The target is a PIN domain-containing protein from a Planctomycetota bacterium.

Target sequence: MKPVLPDLDIWLKSFSRQDPDPLVVHGFKHGVERRQVFLFGLVRQALLARTRDDRQFARLTRVLSGFPDVTVLSHDHVRAAELVQMLRRQRRTVSPWQALLWAVAERSGGAIWSGERTWGPLAAAGCPVSSSPPG

Starting binder, a nanobody, numbered here sequentially along its chain: QVQLVESGGGLVQAGGSLRLSCAASGSIDGIVTMGWYRQAPGKERELVAAIAVFFGDTYYADSVKGRFTISRDNAKNTVYLQMNSLKPEDTAVYYCAANDLLRGYDYWGQGTQVTVSS

Predicted structure:
């Protein structure tokens, strides 16, 4: 099974049922059951930073430690910079976050999962990303 | 293993109020969402209200907005549903539910009957 790397939007929807999205809820649950869901380090940081007290921070740290991490290497940062330059020549924008997640997904053979529209142009440029749960 | 224990259901006249409680115990670290579903006879179970355990965001079905309030006591791992201005159409069995992110399981309470008389 290849790794699934949900971006922040997917993780937040899985933690919050403000407007339940059945595809996200069921897809995330299936990915967890199959041990496919990997946690990108910047997403881990962003989730933990949202907690408001030490007790919830400690508890969320324990919960997130149950997900396999994708190690970021120095080469991933170099590859991310290459992707930024490539996309600039195509007149496409990419954030540092997106470029690094792309580089990590590419190296790990993983698939990015996000419903954010800013990924659309990147998918067209070859980014391994989908708005649907991979699998 | 997670146990959810509901309390607070009963019979009330239209316009009245009830407060439901749901206490979570056991291996609760992975619970990310707690909430309330209801099922009236002959109808599908529907989500009524939910609260995100770690971030505090809340959700309400349109039919209960402005009348119901969900809240959580972090220290007791207990979720409350304050139901005001109750209507006969709120009559249902109310189920506490919790979602476990790490294990991918949903947990359910046994349900508590709420009956709203005219």
């Amino acid at each position: 099974m290849k790794p699934v790397l949900p971006d922040l939007d997917i993780w937040l929807k899985s933690f919050s049922r403000q407007d339940p999205d059945p595809l996200v809820v069921h897809g995330f649950k299936h990915g967890v059951e199959r041990r496919q869901v990997f946690l990108f380090g910047l997403v881990r940081q962003a989730l933990l930073a949202r907690t408001r007290d030490d007790r919830q921070f400690a508890r969320l740290t324990r919960v997130l430690s149950g997900f396999p991490d994708v190690t970021v290497l120095s080469h991933d940062h170099v590859r991310a910079a290459e992707l930024v330059q490539m996309l600039r020549r195509q007149r496409r924008t990419v954030s540092p976050w997106q470029a690094l997640l792309w580089a990590v997904a590419e190296r790990s053979g993983g698939a990015i999962w996000s419903g954010e529209r800013t990924w659309g142009p990147l998918a067209a440029a070859g980014c391994p990303v989908s708005s649907s749960p991979p699998g | 293993q997670v146990q959810l224990v509901e309390s607070g259901g009963g019979l009330v006249q239209a316009g009245g109020s009830l407060r439901l409680s749901c206490a979570a115990s056991g291996s609760i670290d992975g619970i990310v969402t707690m909430g309330w579903y209801r099922q009236a006879p002959g109808k599908e179970r529907e989500l009524v209200a939910a609260i995100a355990v770690f971030f505090g965001d809340t959700y309400y079905a349109d039919s209960v907005k402005g009348r119901f309030t969900i809240s959580r006591d972090n220290a007791k791992n207990t979720v409350y549903l304050q139901m005001n201005s109750l209507k006969p159409e709120d009559t249902a069995v109310y189920y506490c539910a919790a979602n476990d992110l790490l294990r991918g399981y949903d947990y359910w309470g046994q349900g508590t009957q709420v009956t709203v008389s005219s």

The structures were all predicted, and each verdict on binding was computed from those predicted interfaces, with nothing measured at the bench.

## Round 1: L101→M

This round made one substitution, L101→M, in CDR3. In the starting design, L101 packed against the target's S14, F15, F28 and F67.

The L101→M variant was predicted to bind the target better, so M101 entered the baseline. It kept S14, F15 and F28, gave up F67, and added the target's V25 and K29. Methionine's longer, more flexible side chain probably allowed that extra reach. Nearby, the binder's D57 gained hydrogen bonds to the target's S16 and to the backbone of Q18.

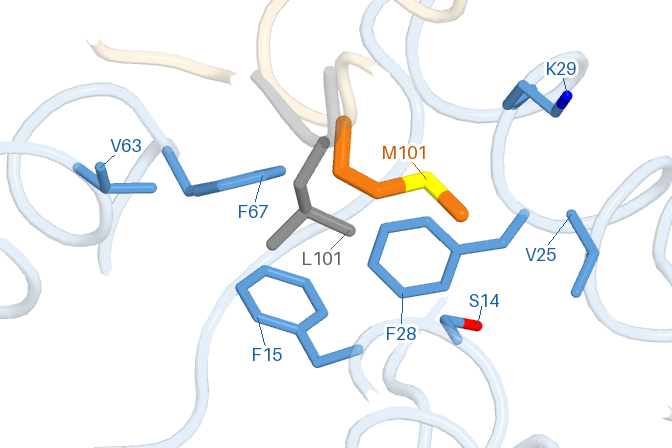
Close-up of L101→M, with the old side chain in gray, the new one in orange, and the target's S14, F15, V25, F28, K29, V63 and F67 in blue. Only one of the repeated predictions is pictured each time, with dashes for its possible hydrogen bonds; the text goes by what most predictions agree on, which may be fewer bonds.

## Round 2: G104→Y

The substitution was G104→Y, also in CDR3. Glycine has no side chain, and G104 made only slight contact with the target's K29, V32 and E33.

Benchmarked against the baseline, the G104→Y variant ranked far lower for predicted binding, and the baseline stayed as it was. The model gave no reliable placement for Y104, so there were no new contacts to read and the reason stayed open.

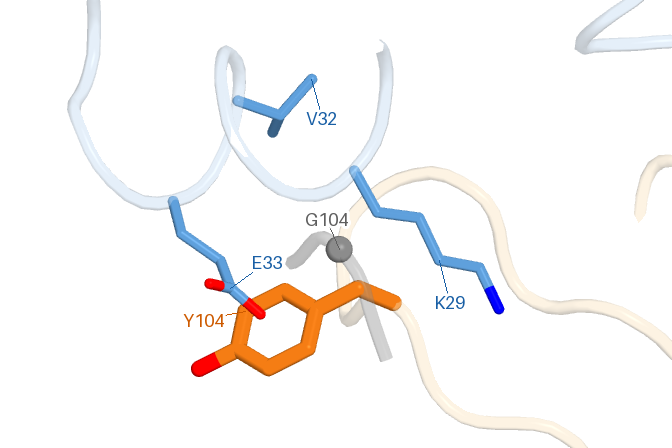
Close-up of G104→Y near the target's K29, V32 and E33.

## Round 3: D29→I, V32→Q and F54→Q

Three substitutions came together: D29→I and V32→Q in CDR1, and F54→Q in CDR2. D29's side chain only grazed the target's V63. V32 packed on F15, and F54 packed on R59, L60 and V63.

According to the prediction, the triple variant bound the target far worse than the baseline, which was kept. No dependable pose emerged. Putting polar glutamines where V32 and F54 had met nonpolar target residues may have hurt, but the round cannot say which substitution mattered most.

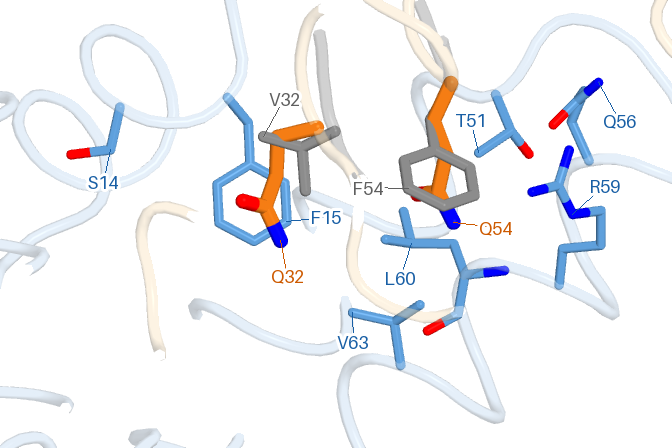
Close-up of F54→Q and V32→Q, with the variant laid onto the earlier design's pose, near the target's S14, F15, T51, Q56, R59, L60 and V63.

## Round 4: D57→Y and R103→S

This round paired D57→Y in CDR2 with R103→S in CDR3. D57 hydrogen-bonded to the target's S16 and to the backbone of Q18, and also packed on Q18. R103 lay near the target's V32 and E33 with little real contact.

The predicted binding of the D57→Y, R103→S variant was far weaker than that of the baseline, which carried on unchanged. The new side chains could not be placed with confidence. Losing D57's small, charged group may have contributed, though R103→S was not tested separately.

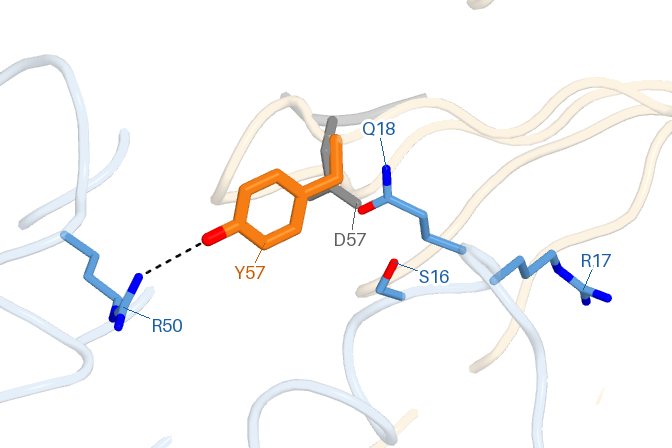
Close-up of D57→Y near the target's S16, R17, Q18 and R50.

## Round 5: A50→Q and F54→Y

Both substitutions, A50→Q and F54→Y, fell in CDR2. A50 packed on the target's R17, while F54 packed on R59, L60 and V63.

With A50→Q and F54→Y in place, the complex was predicted to be far less stable, and the baseline was retained. Again the model offered no trustworthy pose. Tyrosine's added hydroxyl may have suited the nonpolar L60 and V63 poorly, but the larger Q50 could equally have been at fault.

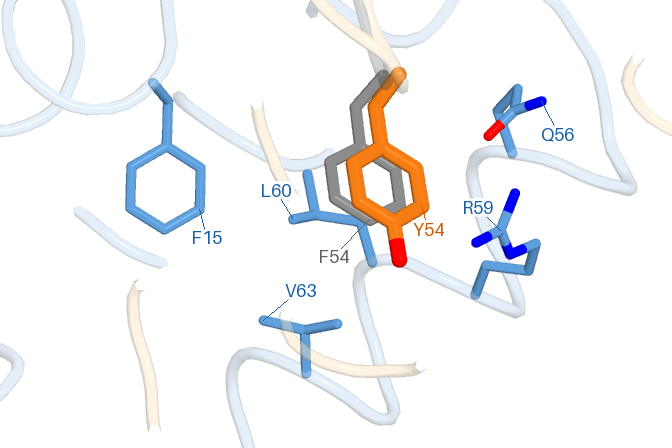
Close-up of F54→Y, with the variant laid onto the earlier design's pose, near the target's F15, Q56, R59, L60 and V63.

## Round 6: N99→L and G104→Y

Two CDR3 substitutions were made, N99→L and G104→Y. N99 packed on the target's K29, and G104 still made only slight contact with K29, V32 and E33.

Under N99→L and G104→Y, predicted binding was far better, and both joined the baseline. L99 packed on the target's F15 and R17. Y104 packed on S14, V25, F28, K29 and V32, and hydrogen-bonded to R17 and to the backbone of S14. Tyrosine can pair aromatic packing with hydrogen bonding, which probably suited this mixed surface. Y104 had failed without L99 in Round 2, so the gain cannot be credited to tyrosine alone. L99 was never tried by itself.

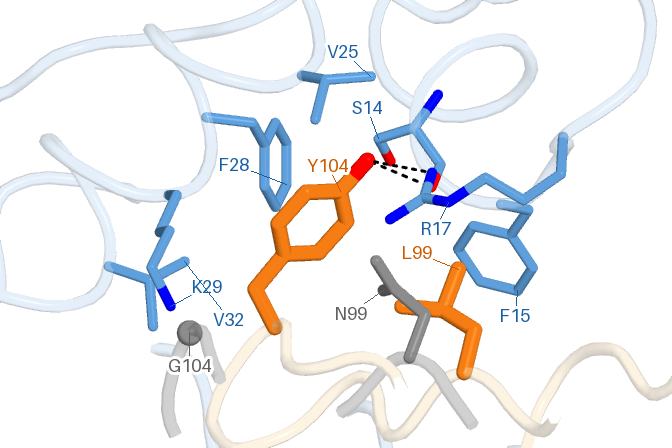
Close-up of G104→Y and N99→L near the target's S14, F15, R17, V25, F28, K29 and V32.

## Round 7: T33→L, Y104→D and D106→I

The substitutions were T33→L in CDR1, with Y104→D and D106→I in CDR3. T33 hydrogen-bonded to the backbone of the target's F15, and D106 formed a salt bridge with R17. Y104 held the broad set of contacts described in Round 6.

The triple variant was predicted to bind the target far worse, so none of it was carried forward. The binder shifted on the target: L33 packed on the target's L23, D104 came only marginally near R34, and I106 found no lasting partner. The loss of polar links together with the tyrosine's packing is a likely cause, shared among the three.

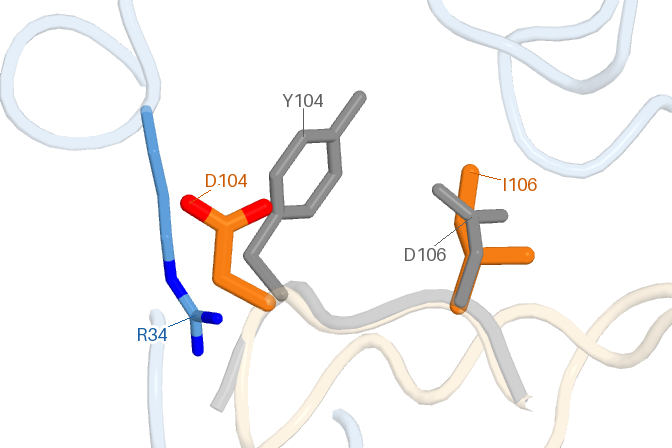
Close-up of Y104→D and D106→I, with the old binder laid onto the new pose, near the target's R34.

## Round 8: Y104→S

Here Y104→S stood alone. Y104 still packed on the target's S14, V25, F28, K29 and V32, with hydrogen bonds to R17 and to the backbone of S14.

Benchmarked against the baseline, the Y104→S variant ranked far lower for predicted binding, and Y104 stayed. S104 hydrogen-bonded to the backbone of K29 and packed on the target's V32 and E33, while L99 lost its packing on F15. Serine can hydrogen-bond, but it is probably too small to replace an aromatic ring here.

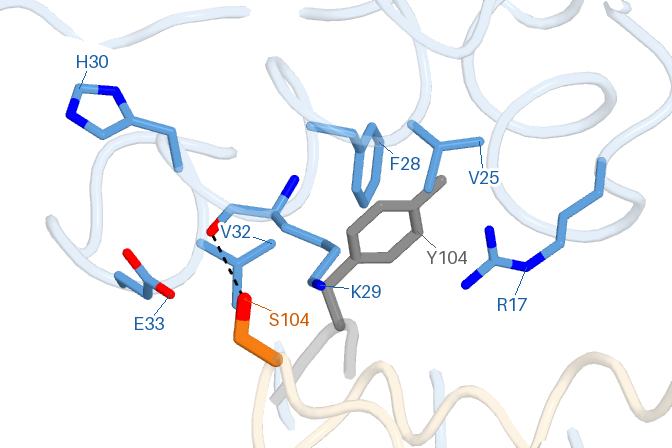
Close-up of Y104→S near the target's R17, V25, F28, K29, H30, V32 and E33.

## Round 9: V32→P and L99→V

This round joined V32→P in CDR1 to L99→V in CDR3. V32 packed on the target's F15, and L99 packed on F15 and R17.

According to the prediction, the V32→P, L99→V variant bound the target far worse than the baseline, which did not change. No firm pose was available. Valine is smaller than leucine and proline is rigid, so either could have weakened the contact with F15. The pair was not separated.

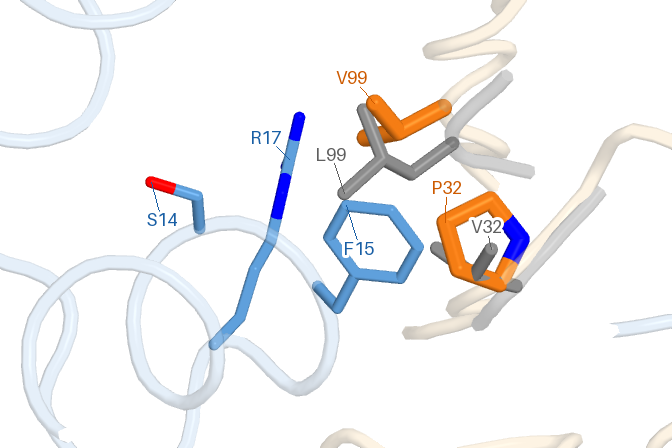
Close-up of L99→V and V32→P near the target's S14, F15 and R17.

## Round 10: G30→P, D57→E and Y59→N

The three substitutions were G30→P in CDR1, and D57→E and Y59→N in CDR2. G30 just reached the target's V63, D57 formed a salt bridge with R50, and Y59 packed on Q18.

The predicted binding of this variant was weaker than that of the baseline, which was kept. Locally little was lost: P30 still just reached V63, E57 kept the salt bridge, and N59 held Q18 while gaining a hydrogen bond to the backbone of R17. Elsewhere, L99 lost its packing on F15 and Y104 its hydrogen bond to the backbone of S14. Those distant losses may explain the result better than the local contacts do.

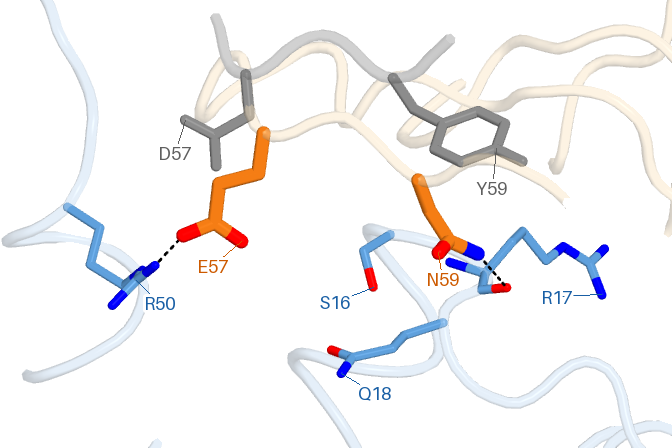
Close-up of Y59→N and D57→E near the target's S16, R17, Q18 and R50.

## Round 11: A52→N, D100→E and M101→L

This round combined A52→N in CDR2 with D100→E and M101→L in CDR3. A52 and D100 had no steady target contact. M101 packed on the target's W11, S14, F15, F28, V63 and F67.

With these three substitutions, the complex was predicted to be more stable, and all three entered the baseline. N52 came just within reach of F15, E100 still touched nothing steadily, and L101 packed on only F15, V63 and F67. The binder's L102 gained packing on F67. The contacts do not clearly explain the gain, and no single substitution can claim it.

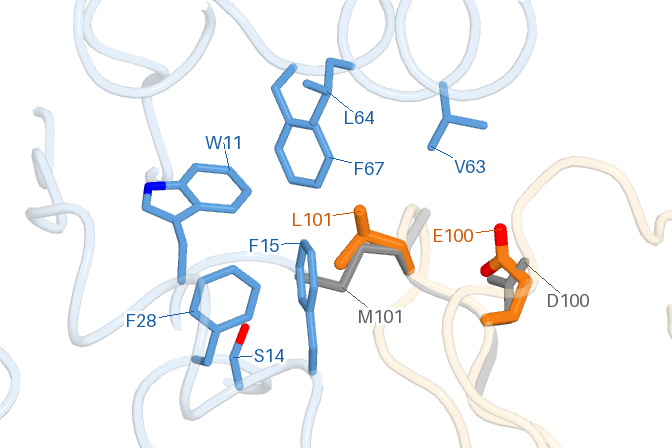
Close-up of M101→L and D100→E near the target's W11, S14, F15, F28, V63, L64 and F67.

## Round 12: D29→E and Y104→N

D29→E in CDR1 was paired with Y104→N in CDR3. D29 formed a salt bridge with the target's R62, and its backbone hydrogen-bonded to R59. Y104 kept its wide contacts from S14 to V32.

Under D29→E and Y104→N, predicted binding was far worse, and the baseline held. E29 preserved both of D29's interactions and also packed on R62. N104 packed only on K29, and L99 lost F15. The missing aromatic ring is the likelier cause, in line with Round 8, though the pair was not split.

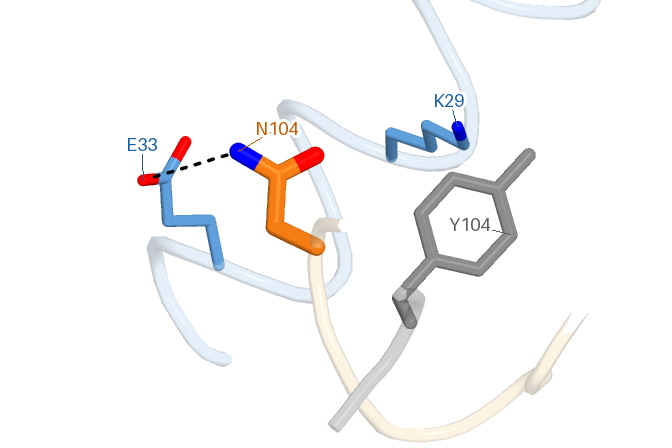
Close-up of Y104→N, with the old binder laid onto the new pose, near the target's K29 and E33.

## Round 13: F55→W and L101→E

The substitutions were F55→W in CDR2 and L101→E in CDR3. F55 packed on the target's F15, L47, R50, T51 and L60, and its backbone hydrogen-bonded to R52. L101 packed on F15, V63 and F67.

The F55→W, L101→E variant was predicted to bind the target far worse, and the baseline was unchanged. Neither new side chain had a reliable position. A charged glutamate probably suits the nonpolar F15, V63 and F67 badly, but tryptophan's bulk may also have counted.

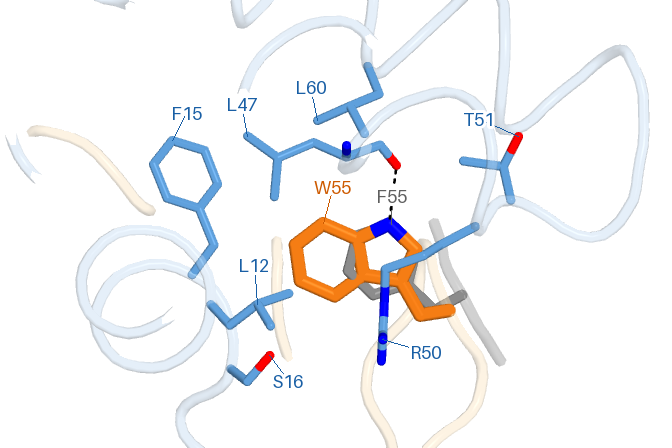
Close-up of F55→W near the target's L12, F15, S16, L47, R50, T51 and L60.

## Round 14: L101→M and L102→F

Two neighbors in CDR3 changed, L101→M and L102→F. L101 packed on the target's F15, V63 and F67, and L102 packed on V63, G66 and F67.

Benchmarked against the baseline, this variant ranked far lower for predicted binding, and both leucines stayed. M101 packed on W11, F15 and V63, while F102 kept only F67. Phenylalanine's larger, stiffer side chain may have fitted poorly, but the pair leaves that unproven.

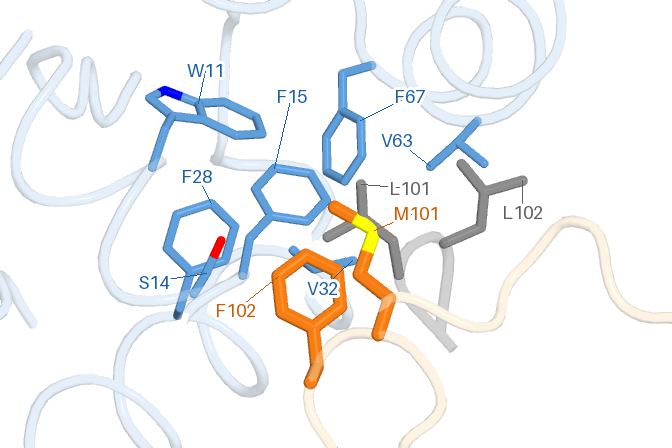
Close-up of L101→M and L102→F near the target's W11, S14, F15, F28, V32, V63 and F67.

## Round 15: G30→F, V32→L and F54→I

G30→F and V32→L in CDR1 were combined with F54→I in CDR2. G30 was just in reach of the target's V63, V32 packed on F15, and F54 packed on Q56, R59 and L60.

According to the prediction, the triple variant bound the target far worse than the baseline, which stood. No usable pose came with it. The loss of F54's aromatic ring may have mattered, as may the added bulk in CDR1.

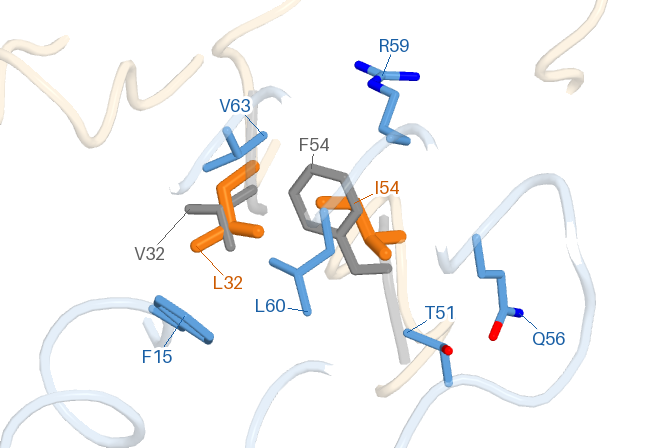
Close-up of F54→I and V32→L near the target's F15, T51, Q56, R59, L60 and V63.

## The best design

The best design overall was the one from Round 11, predicted to bind far better than the start. It differs from the start by A52→N, N99→L, D100→E and G104→Y, with position 101 back to leucine.

Final binder sequence: QVQLVESGGGLVQAGGSLRLSCAASGSIDGIVTMGWYRQAPGKERELVAAINVFFGDTYYADSVKGRFTISRDNAKNTVYLQMNSLKPEDTAVYYCAALELLRYYDYWGQGTQVTVSS

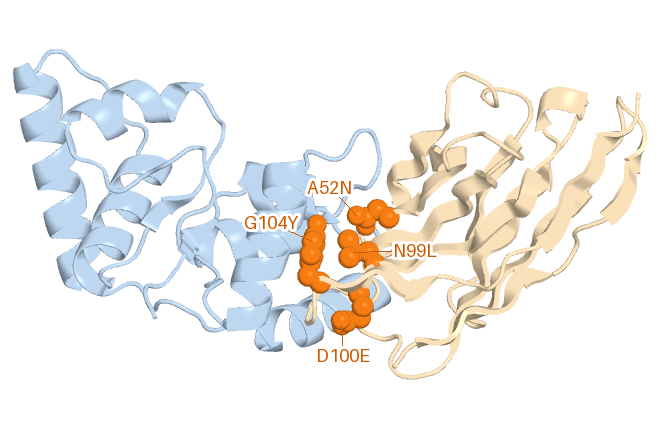
The whole final complex, with the target in pale blue, the binder in pale orange, and the side chains that differ from the start as orange spheres.

## What this target wants from a binder

The predictions favor a nonpolar core ringed by acidic and hydrogen-bonding side chains. Y104 is the clearest case. Serine alone there was far worse, and aspartate and asparagine failed in combinations. The position seems to need an aromatic ring that can also hydrogen-bond, though tyrosine paid off only alongside L99.

Around the target's F15, L60, V63 and F67, the predictions favor keeping V32, F54, F55, L99, L101 and L102 nonpolar. Size seems to matter as well, since every variant that replaced F54 (with Q, Y or I) or V32 (with Q, P or L) fell far behind, always with other changes present. Position 101 is less settled: methionine helped early, leucine came with a later gain, and glutamate appeared only in a failure.

The target's arginines favor acids at D29, D57 and D106, which pair with R62, with R50 and R52, and with R17. Glutamate kept the salt bridges at 29 and 57, but in variants that lost overall, so aspartate remains the safer choice. T33 is worth keeping for its hydrogen bond to the backbone of F15.

What to avoid is polar or charged groups against the nonpolar patch, and small replacements for Y104. One weakness was never tested: the binder's R72 sits close to the target's R59, like charge against like.